# A helical minibinder against a Geobacillus cytosolic protein

We begin with a minibinder of 73 residues, two helices joined by a loop. Its target is a cytosolic protein from an unclassified Geobacillus, possibly a single domain of it, and the binder's second helix lies across a largely helical surface. Every structure and every shift in binding here is a computed prediction, unchecked by experiment.

The target: MEEQLLQFLADEPKWVVRALKLEVEKLERIHHRSDTETWAKIEELVHENSMRYFSFEDGKMFIEVASRLLKDVE

The starting design: HHHHRRRLLAILRALLQQHKEQIEAMRARHAAKGLPPPTPDYIMIYNFAIAVQEVRVLIALEEEEEEEEEEEE

This is the structural model for those sequences.
């Protein structure tokens, strides 16, 4: 996951990277309040075209890594 | 009321189409650079970039249905 995020930061336009940062901040709030019902809907959308389920536990790891890597993006 | 629901459905459809177009544009940029096709994990990162916005519309649609059922008693 971290390798893919580093590639994303390197290869995508700045406006796409900013959009991800904003959504990760929203995802962090949803995850922090343990809104598992909302998270299940997010998992379904994330699964589309990715062929991967992303559990609530996996979401915590993604948010922590993404928040760290996106910290300086603005 | 069904105009509000139709409007929410149109917004969701537009978001899904925009998301598809962004992925297709990304695939084209990678191909132009000679990069391999994006992995499923890479696509998943793109899906996260729009997921909360789409889920907010889905929740609004569900709330609209619940309110209509309660009002009709």
């Amino acid at each position: 996951m971290e390798e893919q995020l580093l590639q994303f930061l390197a290869d995508e336009p700045k406006w796409v990277v900013r959009a991800l940062k904003l959504e990760v901040e929203k995802l962090e709030r949803i995850h922090h309040r343990s809104d598992t019902e909302t998270w299940a809907k997010i998992e379904e959308l994330v699964h589309e075209n990715s062929m991967r389920y992303f559990s609530f536990e996996d979401g915590k790891m993604f948010i922590e890594v993404a928040s760290r890597l996106l910290k300086d993006v603005e | 009321h069904h105009h509000h629901r139709r409007r929410l459905l149109a917004i969701l459809r537009a978001l899904l189409q925009q998301h598809k177009e962004q992925i297709e544009a990304m695939r084209a940029r990678h191909a132009a650079k000679g990069l391999p096709p994006p992995t499923p994990d890479y696509i998943m990162i793109y899906n996260f970039a729009i997921a909360v916005q789409e889920v907010r519309v889905l929740i609004a649609l569900e709330e609209e249905e619940e309110e209509e059922e309660e009002e009709e008693e």

Near the start of that second helix, binder Y42 and Y46 rest against target F8 and hydrogen-bond to target E12, which binder R29 and H30 also reach from the first helix. Binder I45 and F48 meet a stretch of hydrophobic side chains. Farther along, the helix passes the target's charged E23, K26 and K41.

Each variant is made from the best design so far, which we will call the template.

## The charged rim

Our first variant is K33R+E54Q+R56Q. Binder K33 hydrogen-bonds to the backbone of target D11, binder E54 leans on target L45, and binder R56 sits near the like charges of target K26 and R29. The modelled interface improves, and this becomes the template.

Binder R33 adds a salt bridge to target D11, Q54 keeps its predecessor's contact, and Q56 has no stable partner. The added charge pair and relief from repulsion could both help, but we cannot separate them.

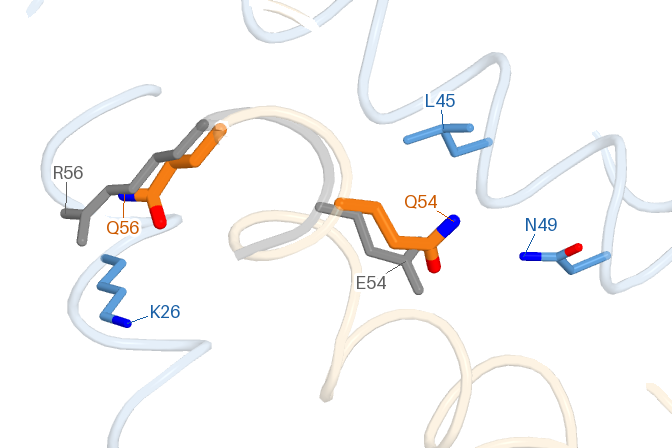
E54Q+R56Q near target K26, L45 and N49, with old side chains in gray, new ones in orange and target residues in blue. Each close-up shows one of several predicted models, with close polar atoms joined by dashes; the description keeps to bonds found in a majority of the models.

Now take Y42R+I50R. Binder Y42 touches target Q4, Q7 and F8 and hydrogen-bonds to E12, while binder I50 only grazes target E23. Here the modelled interface deteriorates, so we keep the template.

Binder R42 still meets target F8 and forms salt bridges with D11 and E12, yet binder H30 and T39 lose their hydrogen bonds. Binder R50 remains peripheral. Perhaps charge pairs cannot replace a well-seated ring.

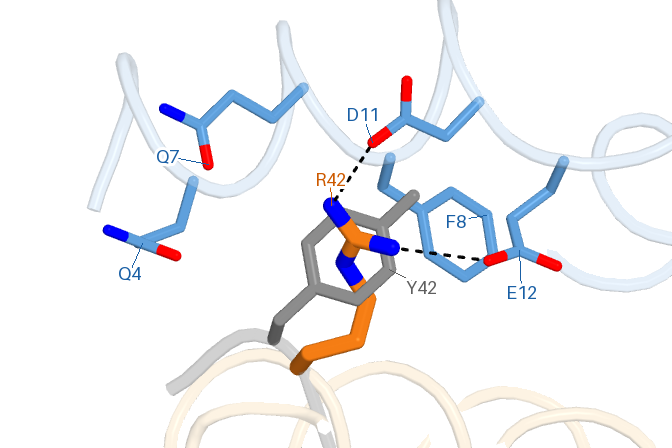
Y42R among target Q4, Q7, F8, D11 and E12.

## The hydrophobic centre

In I45M+F48G, the old I45 nestles among target M1, Q4, L5, F8 and L20, and the old F48 meets target L27, V46, F54 and F62. The modelled interface deteriorates sharply, and both edits are dropped.

The binder can no longer be placed reliably, so we have no new contacts to read. Glycine removes a whole side chain and tends to weaken helices, a plausible cause, although the methionine may contribute.

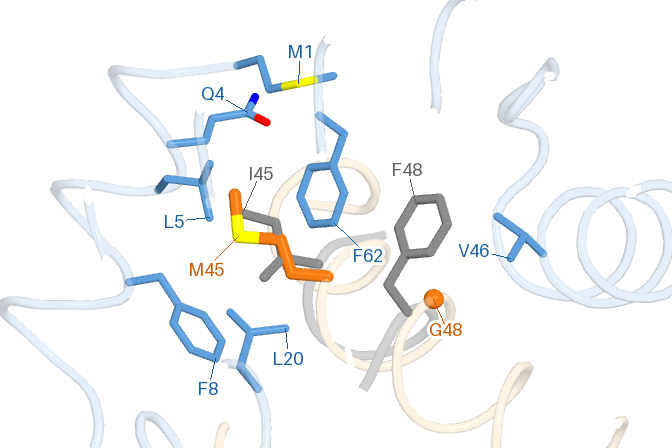
I45M+F48G with target L5, F8, L20, V46 and F62.

I45L+F48W+V52N+V55K revisits those positions. It also changes binder V52, which lies against target E23, K26, L27 and I30, and binder V55, against target K41 and I42. The result is a deterioration of the modelled interface, and the template stands.

The leucine and tryptophan retain most of the old neighbours. Binder N52 trades its packing for a hydrogen bond to target K26, and binder K55 turns toward target E23 and L45, forming a salt bridge with the glutamate. These polar gains may not repay the lost valine packing.

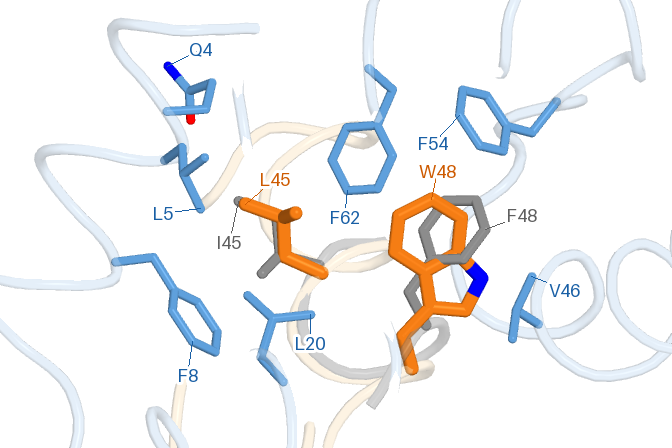
I45L+F48W with target L5, F8, L20, F54 and F62.

What about F48I alone, replacing the ring that touches target L27, V46, F54 and F62? The modelled interface improves, and we carry the edit forward.

Of those partners, isoleucine keeps only F54 and F62. However, binder A49 and Q53 now reach target E23, and binder A51 reaches target L45, while some contacts near the helix's start lapse. A smaller hydrophobic side chain probably lets the middle of the helix settle closer.

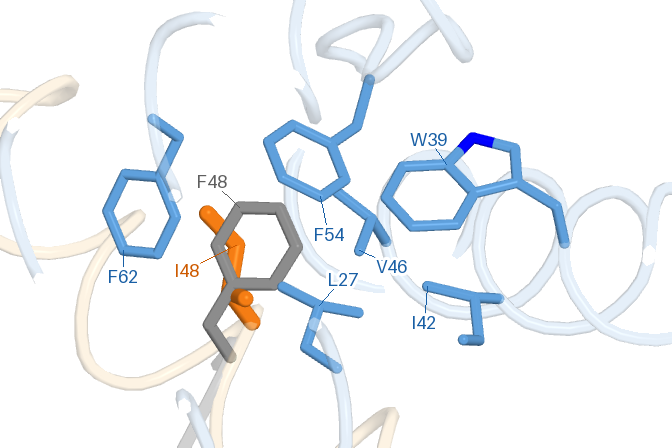
F48I amid target L27, V46, F54 and F62.

## The flanks of the contact helix

L16K changes a residue of the binder's first helix that has no lasting contact with the target. The modelled interface is essentially unchanged, and the edit is not retained. The lysine merely brushes target L45, presumably too marginal a contact to matter.

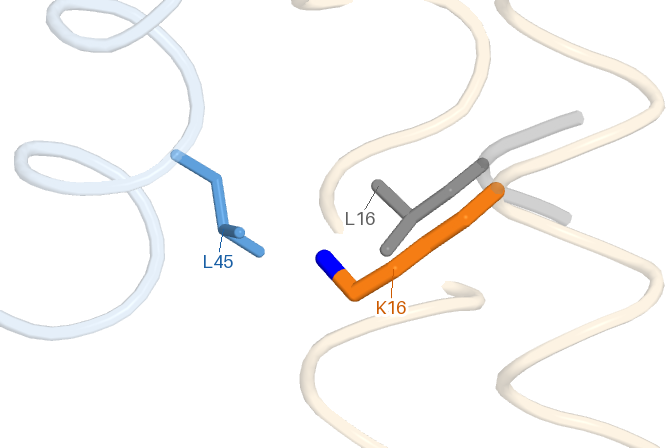
L16K beside target L45.

Next is M44Y, where the methionine lies against target R52 and F54. With it, the modelled interface deteriorates, so methionine stays.

The tyrosine touches target M1, V46 and R52 and hydrogen-bonds to the backbone of Y53. But it leaves target F54, and the binder loses its R33 salt bridge and T39 hydrogen bond. Accommodating the rigid ring may shift the whole binder.

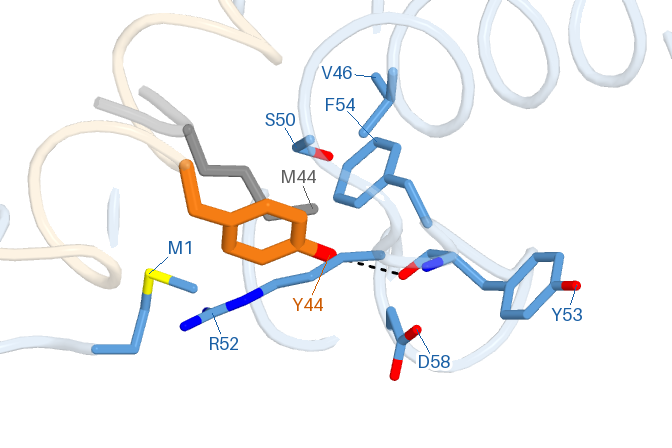
M44Y with target M1, V46, R52, Y53 and F54.

R33Q+Q56F+L58H alters the arginine bonded to target D11, a glutamine skimming target K26, and a leucine resting on target L45. The modelled interface holds about level, and we stay with the template.

Binder F56 gains packing against target K26 and I30, while Q33 lets go of the target and H58 hardly reaches it. Gains and losses may cancel.

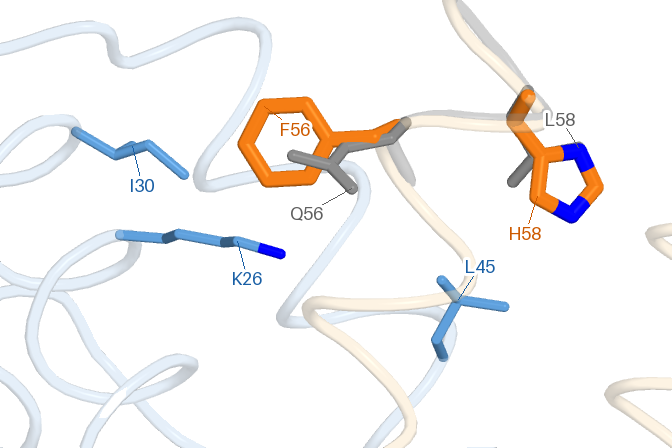
Q56F+L58H near target K26, I30 and L45.

Consider T39Y+Y42V. In the binder's loop, T39 hydrogen-bonds to target Q4, and nearby Y42 spans target Q7, F8 and E12. This pair makes the modelled interface deteriorate and is set aside.

Binder Y39 finds no steady partner, and V42 reaches only target Q4. Target E12 loses its hydrogen bonds from both binder position 42 and H30, suggesting that the tyrosine supports a wider polar network.

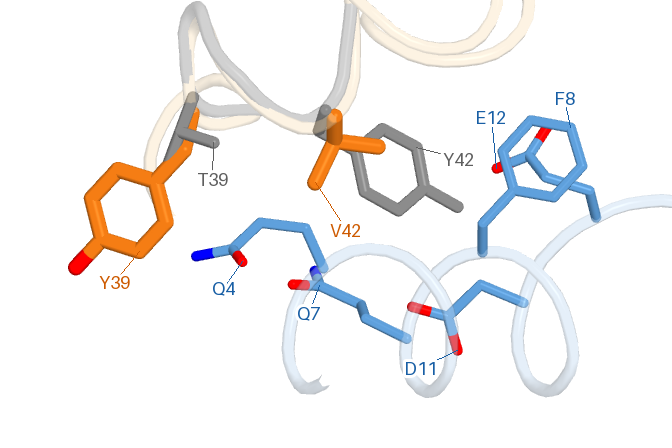
T39Y+Y42V with target Q4, Q7, F8 and E12.

With N47H+L58I, we replace an asparagine just within reach of target V46, N49 and S50, along with the leucine on target L45. The modelled interface improves, giving us a new template.

Binder H47 settles against target N49 and S50, and binder I58 touches target K41 as well as L45. Closer packing at either site may outweigh the loss of binder T39's hydrogen bond.

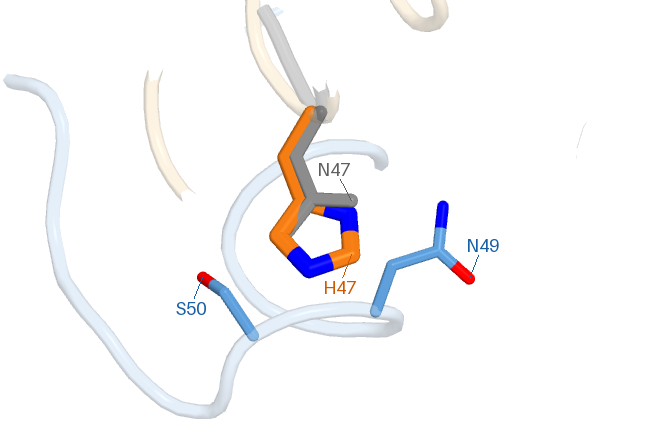
N47H beside target N49 and S50.

## The buried face and its polar neighbours

I45K replaces the isoleucine surrounded by target Q4, L5, F8 and L20. The modelled interface deteriorates severely, and isoleucine is kept.

The lysine lies along target F8 and F62, having left the other old partners. Since this edit comes alone, we can assign the damage to it. The likely reason is the cost of putting a charge among hydrophobic side chains, together with a poorer fit.

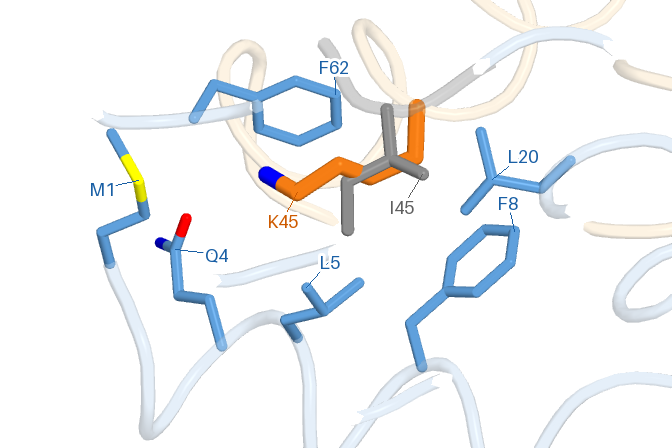
I45K among target Q4, L5, F8, L20 and F62.

I45L+H47F+I58T changes that same isoleucine, the histidine against target N49 and S50, and the isoleucine against target K41 and L45. Again we see a large deterioration in the modelled interface, and nothing is carried forward.

The new leucine gains target F62 but loses Q4 and L20, the phenylalanine keeps only target N49, and the threonine disengages. Shape may matter at binder position 45, beyond hydrophobicity, although leucine has not been tested there alone.

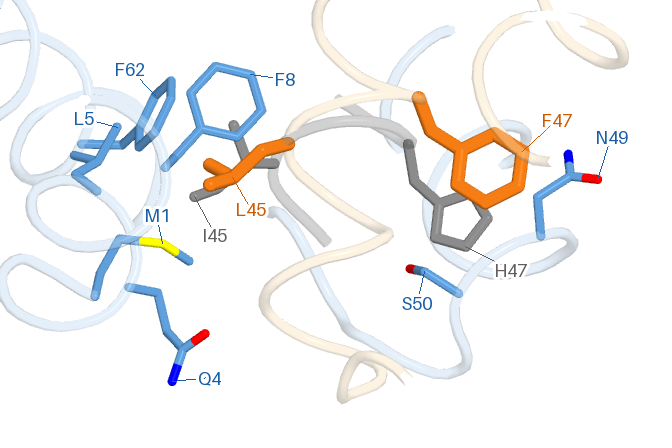
I45L+H47F with target L5, F8, N49, S50 and F62.

Now for D41N+Q53Y+Q54F+E62W. Binder D41 and E62 form salt bridges with target R52 and K41, respectively. Binder Q53 hydrogen-bonds to target E23, and binder Q54 touches target L45. The modelled interface deteriorates markedly, leaving the template in place.

Both salt bridges and that hydrogen bond disappear, while the aromatic rings find no new partners. Giving up complementary polar contacts for bulk probably explains it, though we cannot single out an edit.

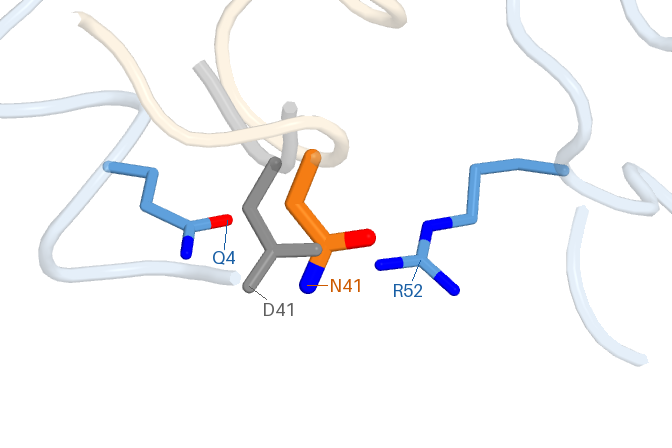
D41N beside target Q4 and R52.

Y42N+A49L+A51M+V52I replaces the tyrosine bonded to target E12, the alanines facing target E23 and L45, and the valine against target E23, K26 and L27. Deterioration of the modelled interface is steep, and the variant is discarded.

No dependable arrangement emerges, so contacts cannot tell us why. Larger side chains could crowd a close-fitting face, and losing the tyrosine could add to the cost.

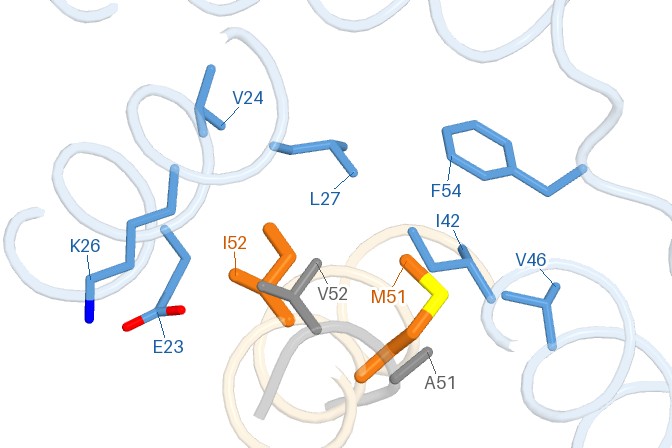
A51M+V52I near target E23, K26, L27 and I42.

In Y42Q+I48L, the outgoing tyrosine covers target Q7, F8 and E12, and the outgoing isoleucine meets target F54 and F62. The modelled interface deteriorates greatly, so neither edit survives.

Leucine keeps the same aromatic partners. Glutamine touches target Q4 and hydrogen-bonds to Q7 but abandons F8 and E12, and binder H30 again loses its bond. That points toward the tyrosine's removal, without excluding an effect of the leucine.

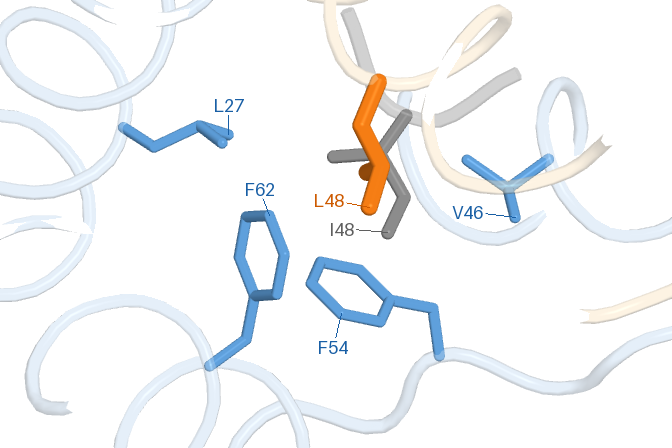
I48L with target L27, V46, F54 and F62.

Then we have Q18E+R33K+I50A+Q54A. Binder Q18 and I50 make no persistent contact, R33 bonds to target D11, and Q54 rests on target L45. The modelled interface improves, and these edits join the template.

Binder K33 keeps the backbone hydrogen bond without the salt bridge, E18 and A50 stay clear of the target, and A54 scarcely reaches it. Binder A51 gains target I42, while Q53 loses its hydrogen bond. These contacts do not readily explain the gain; alanine's preference for helices may play a part.

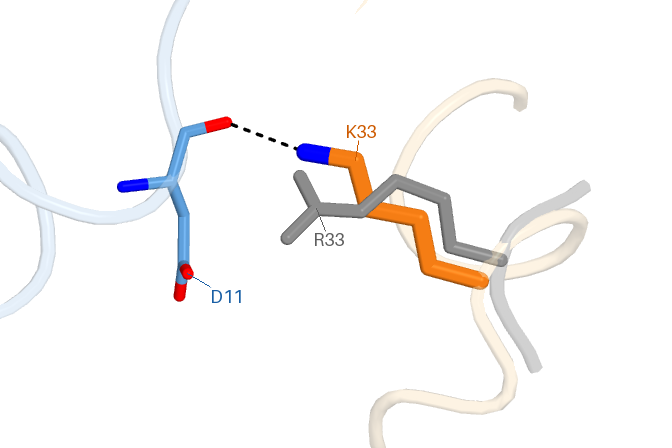
R33K beside target D11.

## What this surface asks of a binder

That last variant is the best overall, with a modelled interface greatly improved over the start. It carries Q18E+N47H+F48I+I50A+E54A+R56Q+L58I, with binder position 33 back at lysine.

The final design: HHHHRRRLLAILRALLQEHKEQIEAMRARHAAKGLPPPTPDYIMIYHIAAAVQAVQVIIALEEEEEEEEEEEE

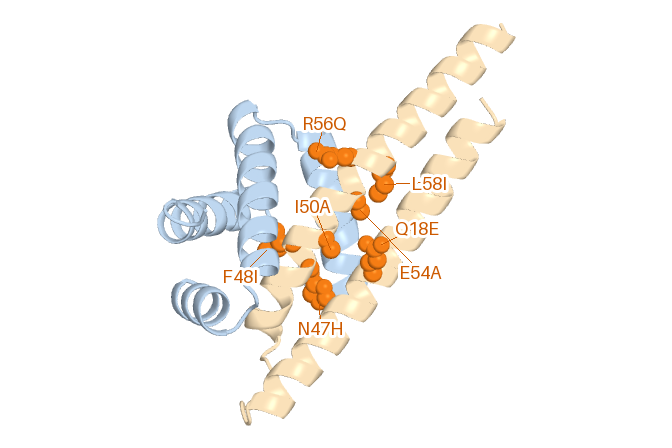
The whole final complex, with the target in pale blue, the binder in pale orange and side chains that differ from the start as orange spheres.

So what do the predictions favor? At the centre, they favor isoleucine at binder position 45, against target L5, F8 and L20, and isoleucine over phenylalanine at 48, against target F54 and F62. Flexible methionine suits binder position 44 better than tyrosine. At 42 they favor tyrosine, whose ring covers target F8 while its hydroxyl reaches E12. Every variant replacing it fares worse, though always with other edits present. Binder R29, H30 and Y46 complete that network but remain untested.

Along the rest of the binder, the evidence comes from grouped edits. The favored design keeps small side chains at 49, 51 and 52, histidine at 47, isoleucine at 58, a neutral residue at 56 beside target K26, and acids at 41 and 62 opposite target R52 and K41. The predictions argue against putting a charge in the hydrophobic centre, hollowing it out, or trading the surrounding hydrogen bonds and salt bridges for bulk.